# Editing a minibinder against a DUF6378 domain-containing protein

The target is a DUF6378 domain-containing protein.

Target sequence: MMIYKKILNKAIELIGGARNTDYGDRVTNHQNIANLWSAFLNKKISAHDVAICMALVKVARLMHSRKSDSYVDLAAYGAIAGEIAEREEGKDAE

Starting binder: QSLPSRVRKLAREQLKAARNGDLEAGGEALRKVFKSMSLKELKKFAKEFRKYAEEFAKSGGDPNDVQYLNAVVDFFEVPVEIREIAAEASQ

Structure prediction before any mutation:
């Protein structure tokens, strides 16, 4: 199996798959995280922007050290951000 | 004032804030933790909070509460990693 496919498959498993019960649905839970960040910073931070910021932290980590799990996390947060953006576009169209 | 006791206090405060829709109370509790702790203390606190959330889930905690506690665990990830990267860059 190609290495890039292994990374993407692990990211899919991390987001949702059979491992949802370990961490809950990460896409759905990003609104809870955004509410926590917004309360902490006393400034509204969207769920989409939280996912983007988490991805940027993984980029920063990779610029310092090539830890293998950071690539999986980066892919996962990019996908989470995209999923949130599409869901929000659907709500705005209603 | 032990670390496990402080973790339980924060967890209860966050769940109460979520249940009541009181974002300001939840935010104040989080800011107090971050203002009072060094990076080393925050790393230990975050690890202990994750342990608490895992034990809460294993003991049959309410699924919505478990999900919210996991969001708090994820909340700690970003500032801890940012501070670690910044500390390494200043060496």
């Amino acid at each position: 199996m190609m290495i890039y496919k292994k990374i993407l498959n692990k990211a899919i498993e991390l987001i949702g798959g059979a491992r949802n019960t370990d961490y809950g649905d990460r896409v759905t839970n990003h609104q809870n995280i955004a509410n926590l960040w917004s309360a902490f910073l006393n400034k509204k931070i969207s769920a989409h922007d939280v996912a983007i910021c988490m991805a940027l932290v993984k980029v920063a980590r990779l610029m310092h050290s090539r830890k293998s799990d950071s690539y999986v996390d980066l892919a996962a947060y990019g996908a989470i951000a995209g999923e949130i953006a599409e869901r929000e576009e659907g709500k705005d169209a209603e | 004032q032990s670390l496990p006791s402080r973790v339980r206090k924060l967890a209860r405060e966050q769940l109460k804030a979520a249940r009541n829709g009181d974002l300001e109370a939840g935010g104040e509790a989080l800011r107090k933790v971050f203002k009072s702790m060094s990076l080393k203390e925050l790393k230990k606190f975050a690890k202990e909070f994750r342990k608490y959330a895992e034990e809460f889930a294993k003991s049959g905690g309410d699924p919505n509460d478990v999900q919210y506690l996991n969001a708090v665990v994820d909340f700690f990830e970003v500032p801890v990693e940012i501070r670690e990267i910044a500390a390494e860059a200043s060496q």

Every structure and binding effect described here is computed rather than measured, so even the plausible ones are only predictions.

## 1. M37L

Met37 sits in a loop of the binder and makes no steady contact with the target. If M37L is made, the binder is predicted to bind about as well as before.

Leucine finds no lasting partner either, so this exchange of hydrophobic side chains probably matters little to the interface. The starting design remains the parent, meaning the best design so far, on which each variant is built and against which it is judged.

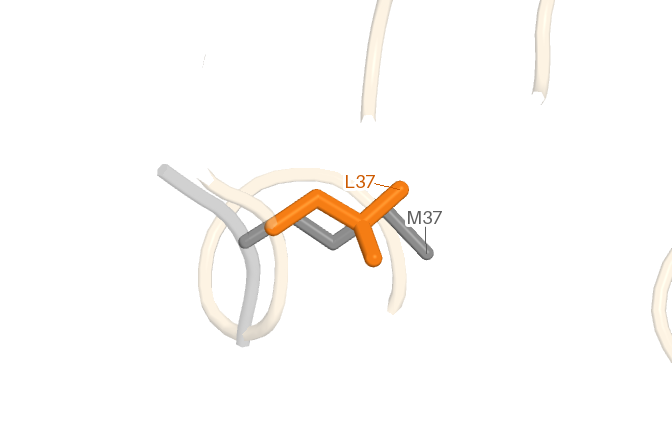
M37L, with no target residue near enough to draw; close-ups show the old side chain in gray, the new one in orange and target residues in blue. Here and below, any dashes link polar atoms that lie close in one sampled model; the discussion ignores those that don't recur across predictions.

## 2. E88A

Glu88, in the binder's helix 4, forms a salt bridge with target Arg61 and rests against target His64, with which it also shares a hydrogen bond. Swapping in alanine is expected to leave an about equally good binder.

Ala88 still touches the histidine but gives up both polar interactions, which suggests that they contribute little here. The parent keeps its glutamate.

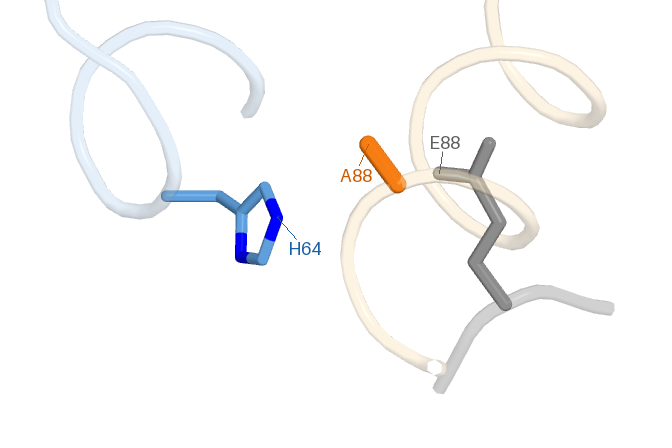
E88A beside target His64, with the old binder laid onto the new pose.

## 3. E88D

E88D shortens that same glutamate, the partner of target Arg61 and His64, by one carbon while keeping its charge. The predicted hold on the target is neither tighter nor looser.

Like alanine, aspartate stays against His64 and loses the salt bridge and hydrogen bond. The position appears tolerant of shorter side chains, and the parent is unchanged.

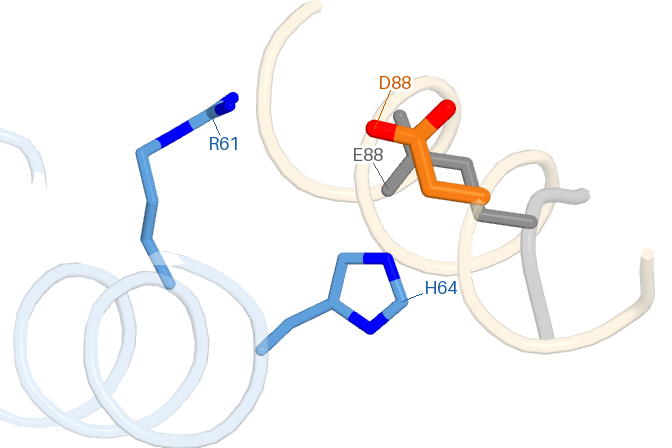
E88D with target Arg61 and His64.

## 4. V72L and P79M

This variant edits two binder residues in helix 4: Val72, which touches target Leu36, and Pro79, which lies against target Trp37. If V72L and P79M are made, the model predicts better binding.

Leu72 stays on Leu36, while Met79 meets target Phe40 in place of Trp37. Binder Glu81 comes to rest against target Arg61. Binder Glu77 loses both a salt bridge to target Lys58 and a close approach to the like-charged target Asp73, and binder Glu88 loses its bridge to Arg61.

Larger hydrophobic side chains may cover this surface more fully, and removing a proline may relax the helix, but neither edit is tested alone. Both pass into the new parent.

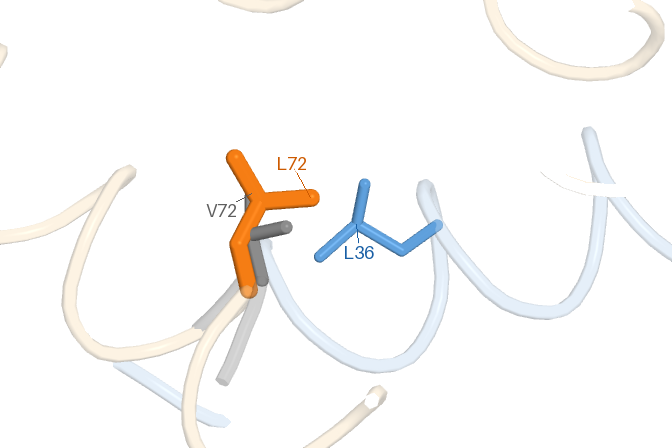
V72L against target Leu36.

## 5. N64Q

Binder Asn64 belongs to helix 4 but has no consistent partner on the target. Swapping in glutamine leaves predicted binding about where it was.

The amide now extends one carbon farther and still finds no steady contact, which likely explains the indifference. Binder Glu81 picks up a contact with target Lys58, but the edit is not kept.

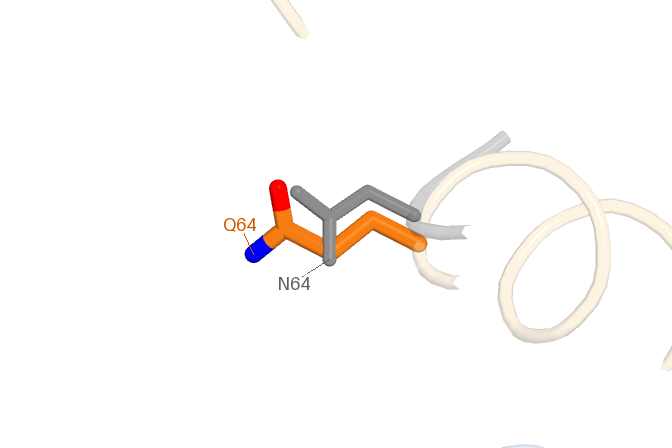
N64Q, with no target residue close enough to show.

## 6. N70F

Asn70, in the binder's helix 4, only grazes target Asn20 and Asn29. With N70F, the computed grip on the target is essentially unchanged.

The new ring does settle against target Tyr23. An extra aromatic contact need not bring a net gain, perhaps because this one lies at the margin of the interface. Asn70 stays.

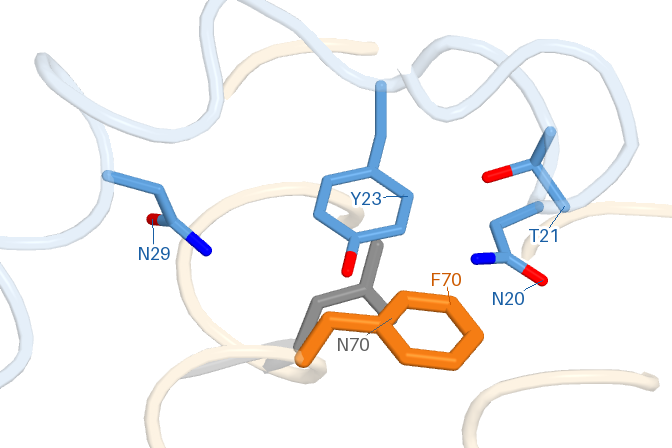
N70F among target Asn20, Thr21, Tyr23 and Asn29.

## 7. F34Y and A89S

Binder Phe34, in helix 2, leans on target Phe40, while binder Ala89, in helix 4, has no steady target contact. If F34Y and A89S are made, the binder is expected to bind about equally well.

Tyr34 preserves the contact with Phe40, and Ser89 remains unengaged. Each edit adds a hydroxyl that seems to be tolerated without doing useful work. Neither is carried forward.

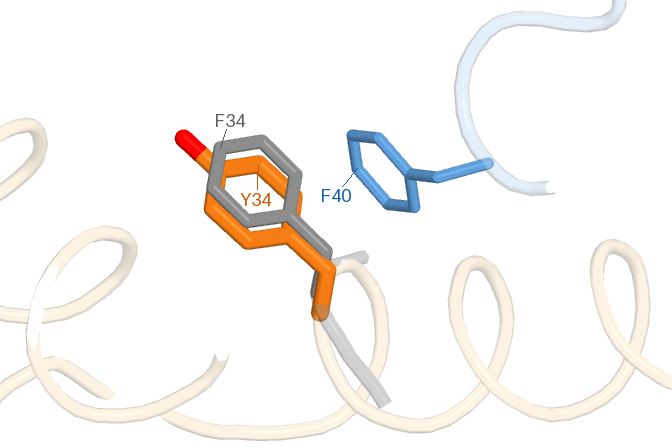
F34Y next to target Phe40.

## 8. G27S and R50K

Gly27, in the binder's helix 2, brushes target Ala39 and Phe40, and Arg50, in its helix 3, just reaches target Arg19. Swapping in G27S and R50K is predicted to leave a far weaker binder.

Ser27 presses on Ala39 and hydrogen-bonds to the backbone of Phe40, while Lys50 makes no lasting contact. Elsewhere, binder Phe75 loses its contact with target Leu36.

A side chain where glycine had none may wedge the two surfaces apart, costing more than a hydrogen bond returns. Since the edits come together, that blame is tentative. Both are dropped.

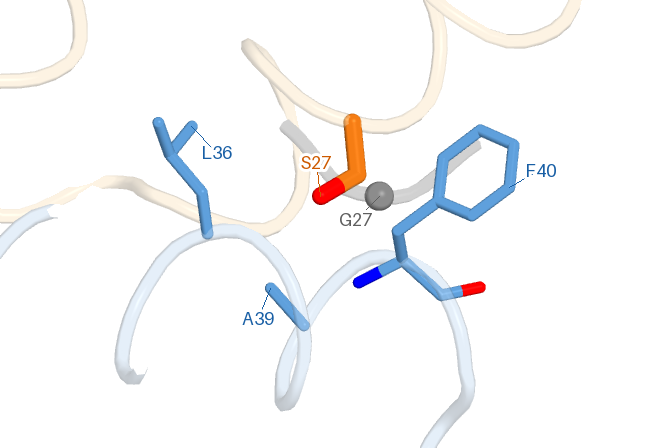
G27S facing target Leu36, Ala39 and Phe40.

## 9. N70L

N70L puts leucine in place of binder Asn70, the residue that skims target Asn20 and Asn29. The modelled hold is about as tight as the parent's.

Leu70 only brushes Asn29, and binder Gln67 gains a hydrogen bond to the backbone of target Tyr23. As with phenylalanine, extra hydrophobic surface at this position seems to buy little, so the parent stands.

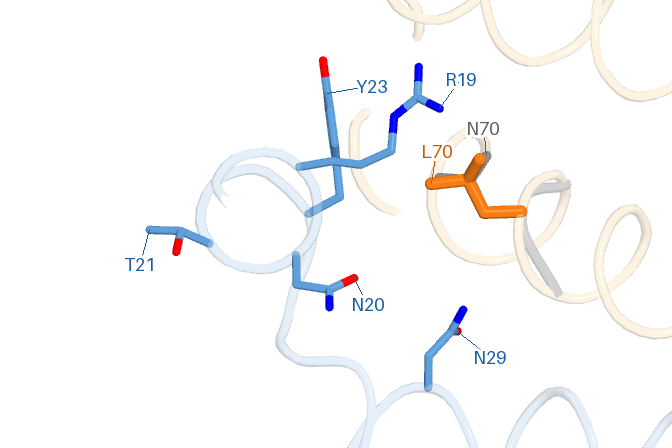
N70L near target Arg19, Asn20, Thr21, Tyr23 and Asn29.

## 10. R31F

Arg31, in the binder's helix 2, lies against target Phe40 and hydrogen-bonds to the backbones of target Ala39 and Phe40. If R31F is made, the binder is predicted to bind worse.

Phe31 keeps the packing but cannot make those hydrogen bonds. Arginine suits the backbone carbonyls left exposed at the end of a target helix, and losing that pairing is the likely cost. New contacts from binder Glu81 to target Lys58 and from binder Glu88 to target Arg61 do not compensate. Arg31 stays.

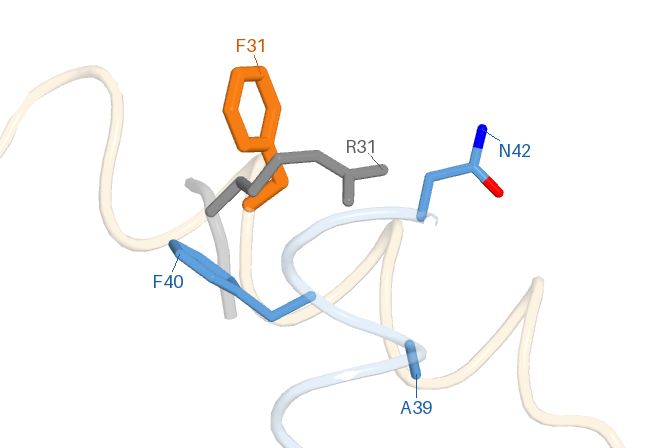
R31F with target Ala39, Phe40 and Asn42.

## 11. E81L

Binder Glu81, in helix 4, forms a salt bridge with target Lys58 and touches target Arg61, though it also sits near the negative charge of target Asp73. Swapping in leucine is expected to give a weaker binder.

Leu81 nestles against target Val57, Lys58 and Arg61. Between two positively charged residues, nonpolar packing is apparently a poor substitute for a carboxylate. The edit is discarded.

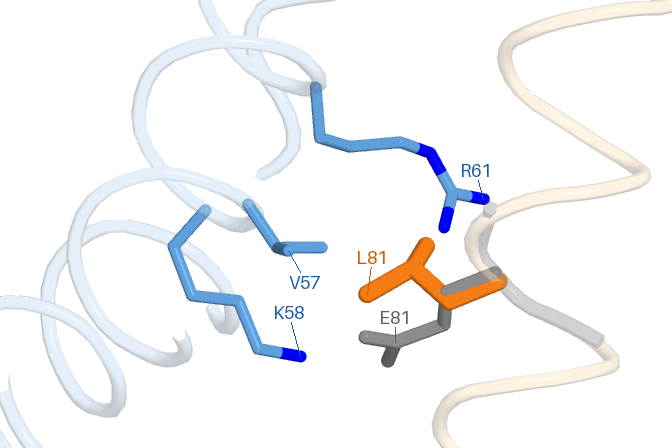
E81L against target Val57, Lys58 and Arg61.

## 12. E81F and I85E

Here binder Glu81, the partner of target Lys58 and Arg61, becomes phenylalanine. One helical turn along, binder Ile85, which covers target Ala60 and Arg61, becomes glutamate. The predicted effect is a far looser hold.

Phe81 touches Ala60, and Glu85 has no stable contact. The losses spread along the helix: binder Ile82 leaves target Val57, binder Glu84 loses its salt bridge to Arg61, and binder Glu88 leaves target His64.

A charge at a packing position, combined with a bulky ring at a charged one, probably unseats this end of helix 4. Their shares of the damage cannot be separated, and neither edit is kept.

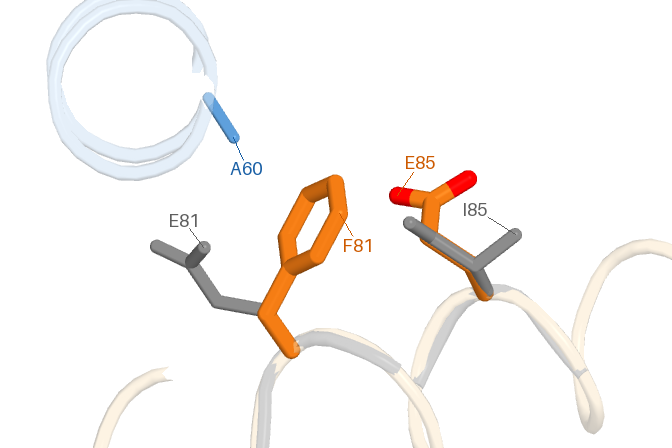
E81F and I85E near target Ala60, with the old binder laid onto the new pose.

## 13. V78N

Val78, in the binder's helix 4, makes hydrophobic contacts with target Trp37 and Met54. If V78N is made, the binder is predicted to bind better.

Asn78 only lightly touches target Trp37, Met54, Lys58 and Tyr77, and binder Glu81 stops resting on target Arg61. These contacts do not explain the gain, although an amide may suit a site bordered by a lysine and a tyrosine. This variant becomes the parent.

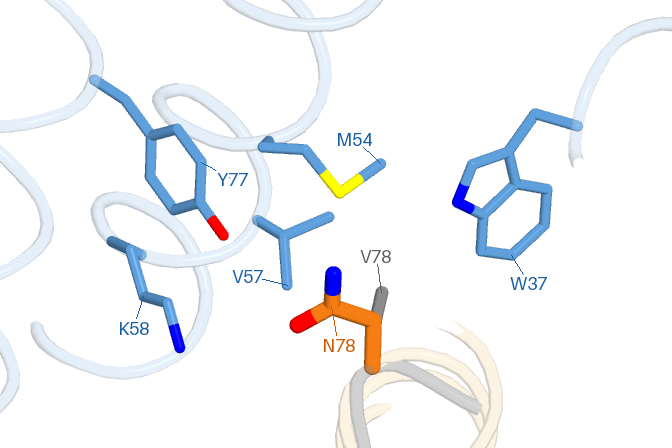
V78N surrounded by target Trp37, Met54, Val57, Lys58 and Tyr77.

## 14. F34L and N70T

Binder Phe34 sits against target Phe40, and binder Asn70 now grazes only target Asn29. Swapping in F34L and N70T leaves a binder of about the same computed strength.

Leu34 still meets Phe40, Thr70 still skims Asn29, and binder Met79 adds a contact with target Trp37. Position 34 seems able to do its job without an aromatic ring, and position 70 again looks permissive. The parent is retained.

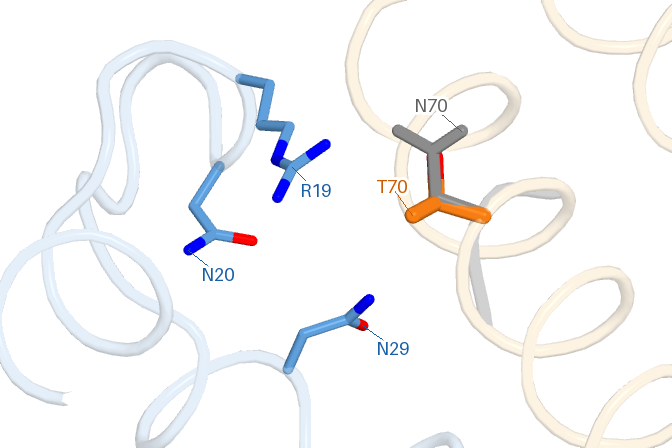
N70T beside target Arg19, Asn20 and Asn29.

## 15. L30H and A57S

Leu30, in the binder's helix 2, contacts target Phe40, and Ala57, in its helix 3, contacts target Tyr23. With L30H and A57S, the hold on the target is predicted to loosen.

His30 makes only glancing contact with target Leu36 and Phe40, and Ser57 loses the tyrosine. Helix 4 contacts also shift, with binder Ile85 replacing Ile82 on target Val57. Both edits make a nonpolar contact residue more polar, so either could be responsible. Neither is adopted.

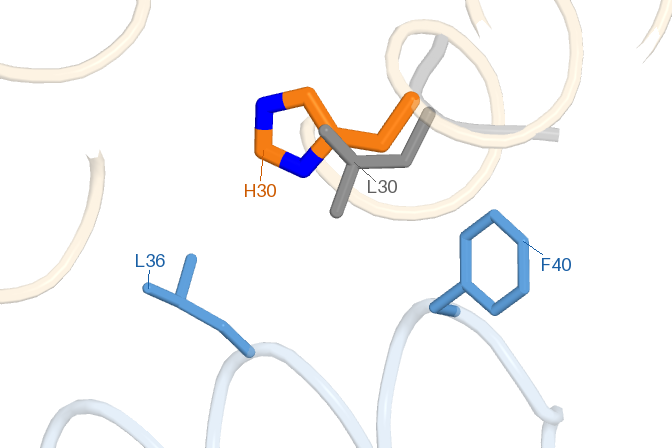
L30H with target Leu36 and Phe40.

## 16. V66E and I82T

Along the binder's helix 4, Val66 touches target Tyr23, and Ile82 lies against target Trp37 and Val57. If V66E and I82T are made, binding is expected to stay about the same.

Glu66 forms a salt bridge with target Arg19, and binder Gln67 moves against Tyr23, while the smaller Thr82 hardly reaches Val57. A gain at one end may cancel a loss at the other, or both effects may be small. The parent keeps Val66 and Ile82.

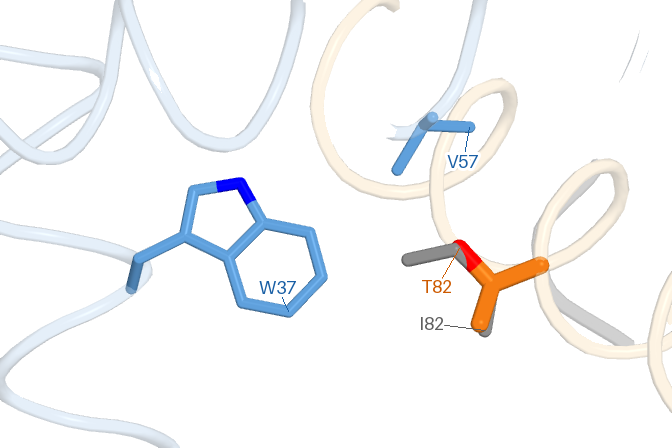
I82T next to target Trp37 and Val57.

## 17. R50Q

In the current parent, Arg50 of helix 3 has no persistent contact with the target. Swapping in glutamine is predicted to leave a comparable binder.

Gln50 is just as unengaged, though binder Ile85 gains a contact with target Val57. The edit is not kept, but the tolerance hints that G27S was the costly half of variant 8.

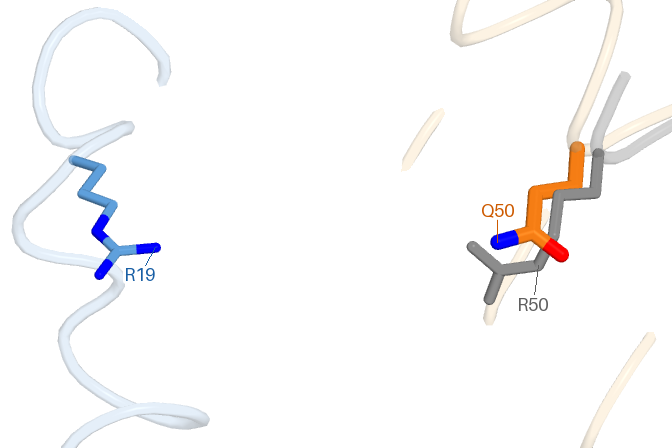
R50Q near target Arg19.

## 18. F75I

Phe75, in the middle of the binder's helix 4, spans target Leu36, Trp37 and Phe40. With F75I, the modelled grip is looser.

Ile75 keeps Leu36 and Trp37 and adds target Ile33, but no longer reaches Phe40. Binder Ile82 also loses its contacts with Trp37 and target Val57. Hydrophobicity alone seems insufficient here, since a broad ring can cover a patch that a shorter, branched side chain cannot. Phe75 stays.

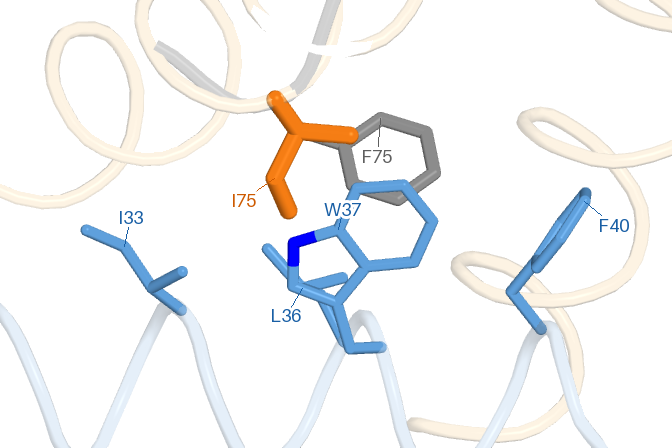
F75I against target Ile33, Leu36, Trp37 and Phe40.

## 19. E84K

Binder Glu84, in helix 4, forms a salt bridge with target Arg61, and E84K reverses its charge. If this edit is made, the binder is predicted to bind better.

Lys84 lies against Arg61, despite bringing its positive charge close to that residue and to target Lys67. Binder Glu81 loses its salt bridge with target Lys58. Meanwhile, binder Asn78 gains hydrogen bonds to Lys58 and target Tyr77, and binder Asp74 also bonds to Tyr77.

Local charge would argue against this edit, so the benefit may come indirectly from the rearranged hydrogen bonds. E84K is kept.

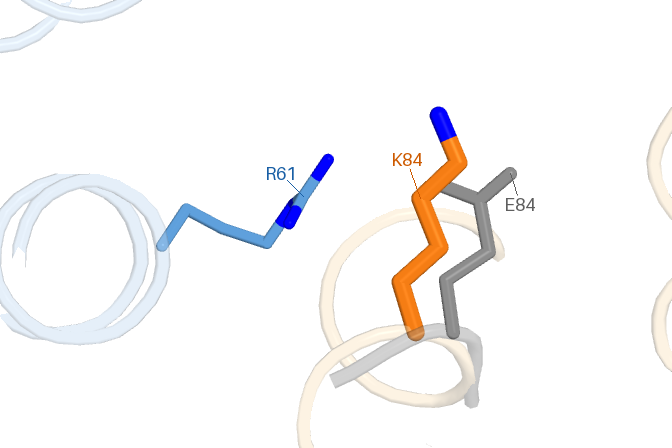
E84K alongside target Arg61.

## The resulting design

The best design is variant 19, which carries V72L, V78N, P79M and E84K. It is predicted to bind far better than the starting design, and its interface is modelled with confidence.

Final binder: QSLPSRVRKLAREQLKAARNGDLEAGGEALRKVFKSMSLKELKKFAKEFRKYAEEFAKSGGDPNDVQYLNALVDFFENMVEIRKIAAEASQ

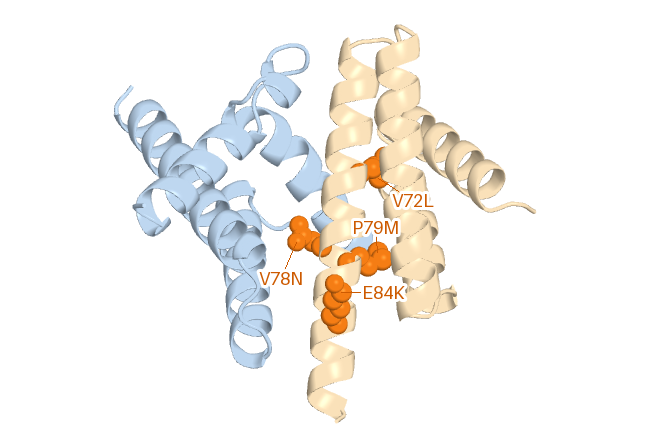
The whole final complex, with the target in pale blue, the binder in pale orange and the side chains that differ from the start as orange spheres.

## What this target wants from a binder

The predictions favor hydrophobic cover for target Leu36, Trp37 and Phe40. Binder Phe75 spans all three and is preferred to isoleucine. It is supported by Leu30, Tyr68, the jointly introduced Leu72 and Met79, and a sizeable side chain at position 34, where phenylalanine, tyrosine and leucine all appear acceptable. Binder Ile82 and Ile85 extend the cover toward target Val57 and Ala60.

Around that patch, the models favor well-placed polar groups. Binder Arg31 bonds to the backbone of target Ala39 and Phe40, binder Asp74 to target Arg26 and Tyr77, and binder Asn78 to target Lys58 and Tyr77. Glutamate is preferred to leucine at binder position 81 and, like Glu88, pairs with target Arg61 in the final model. At position 84, however, lysine is preferred to glutamate, so charge pairing alone is an unreliable guide.

The predictions discourage replacing binder Arg31 or Glu81 with nonpolar residues. Paired edits also suggest, less directly, avoiding a side chain at Gly27, polar residues at positions 30 and 57, and a negative charge at 85. The substitutions tried at binder positions 37, 50, 64, 70, 88 and 89 offer no predicted gain.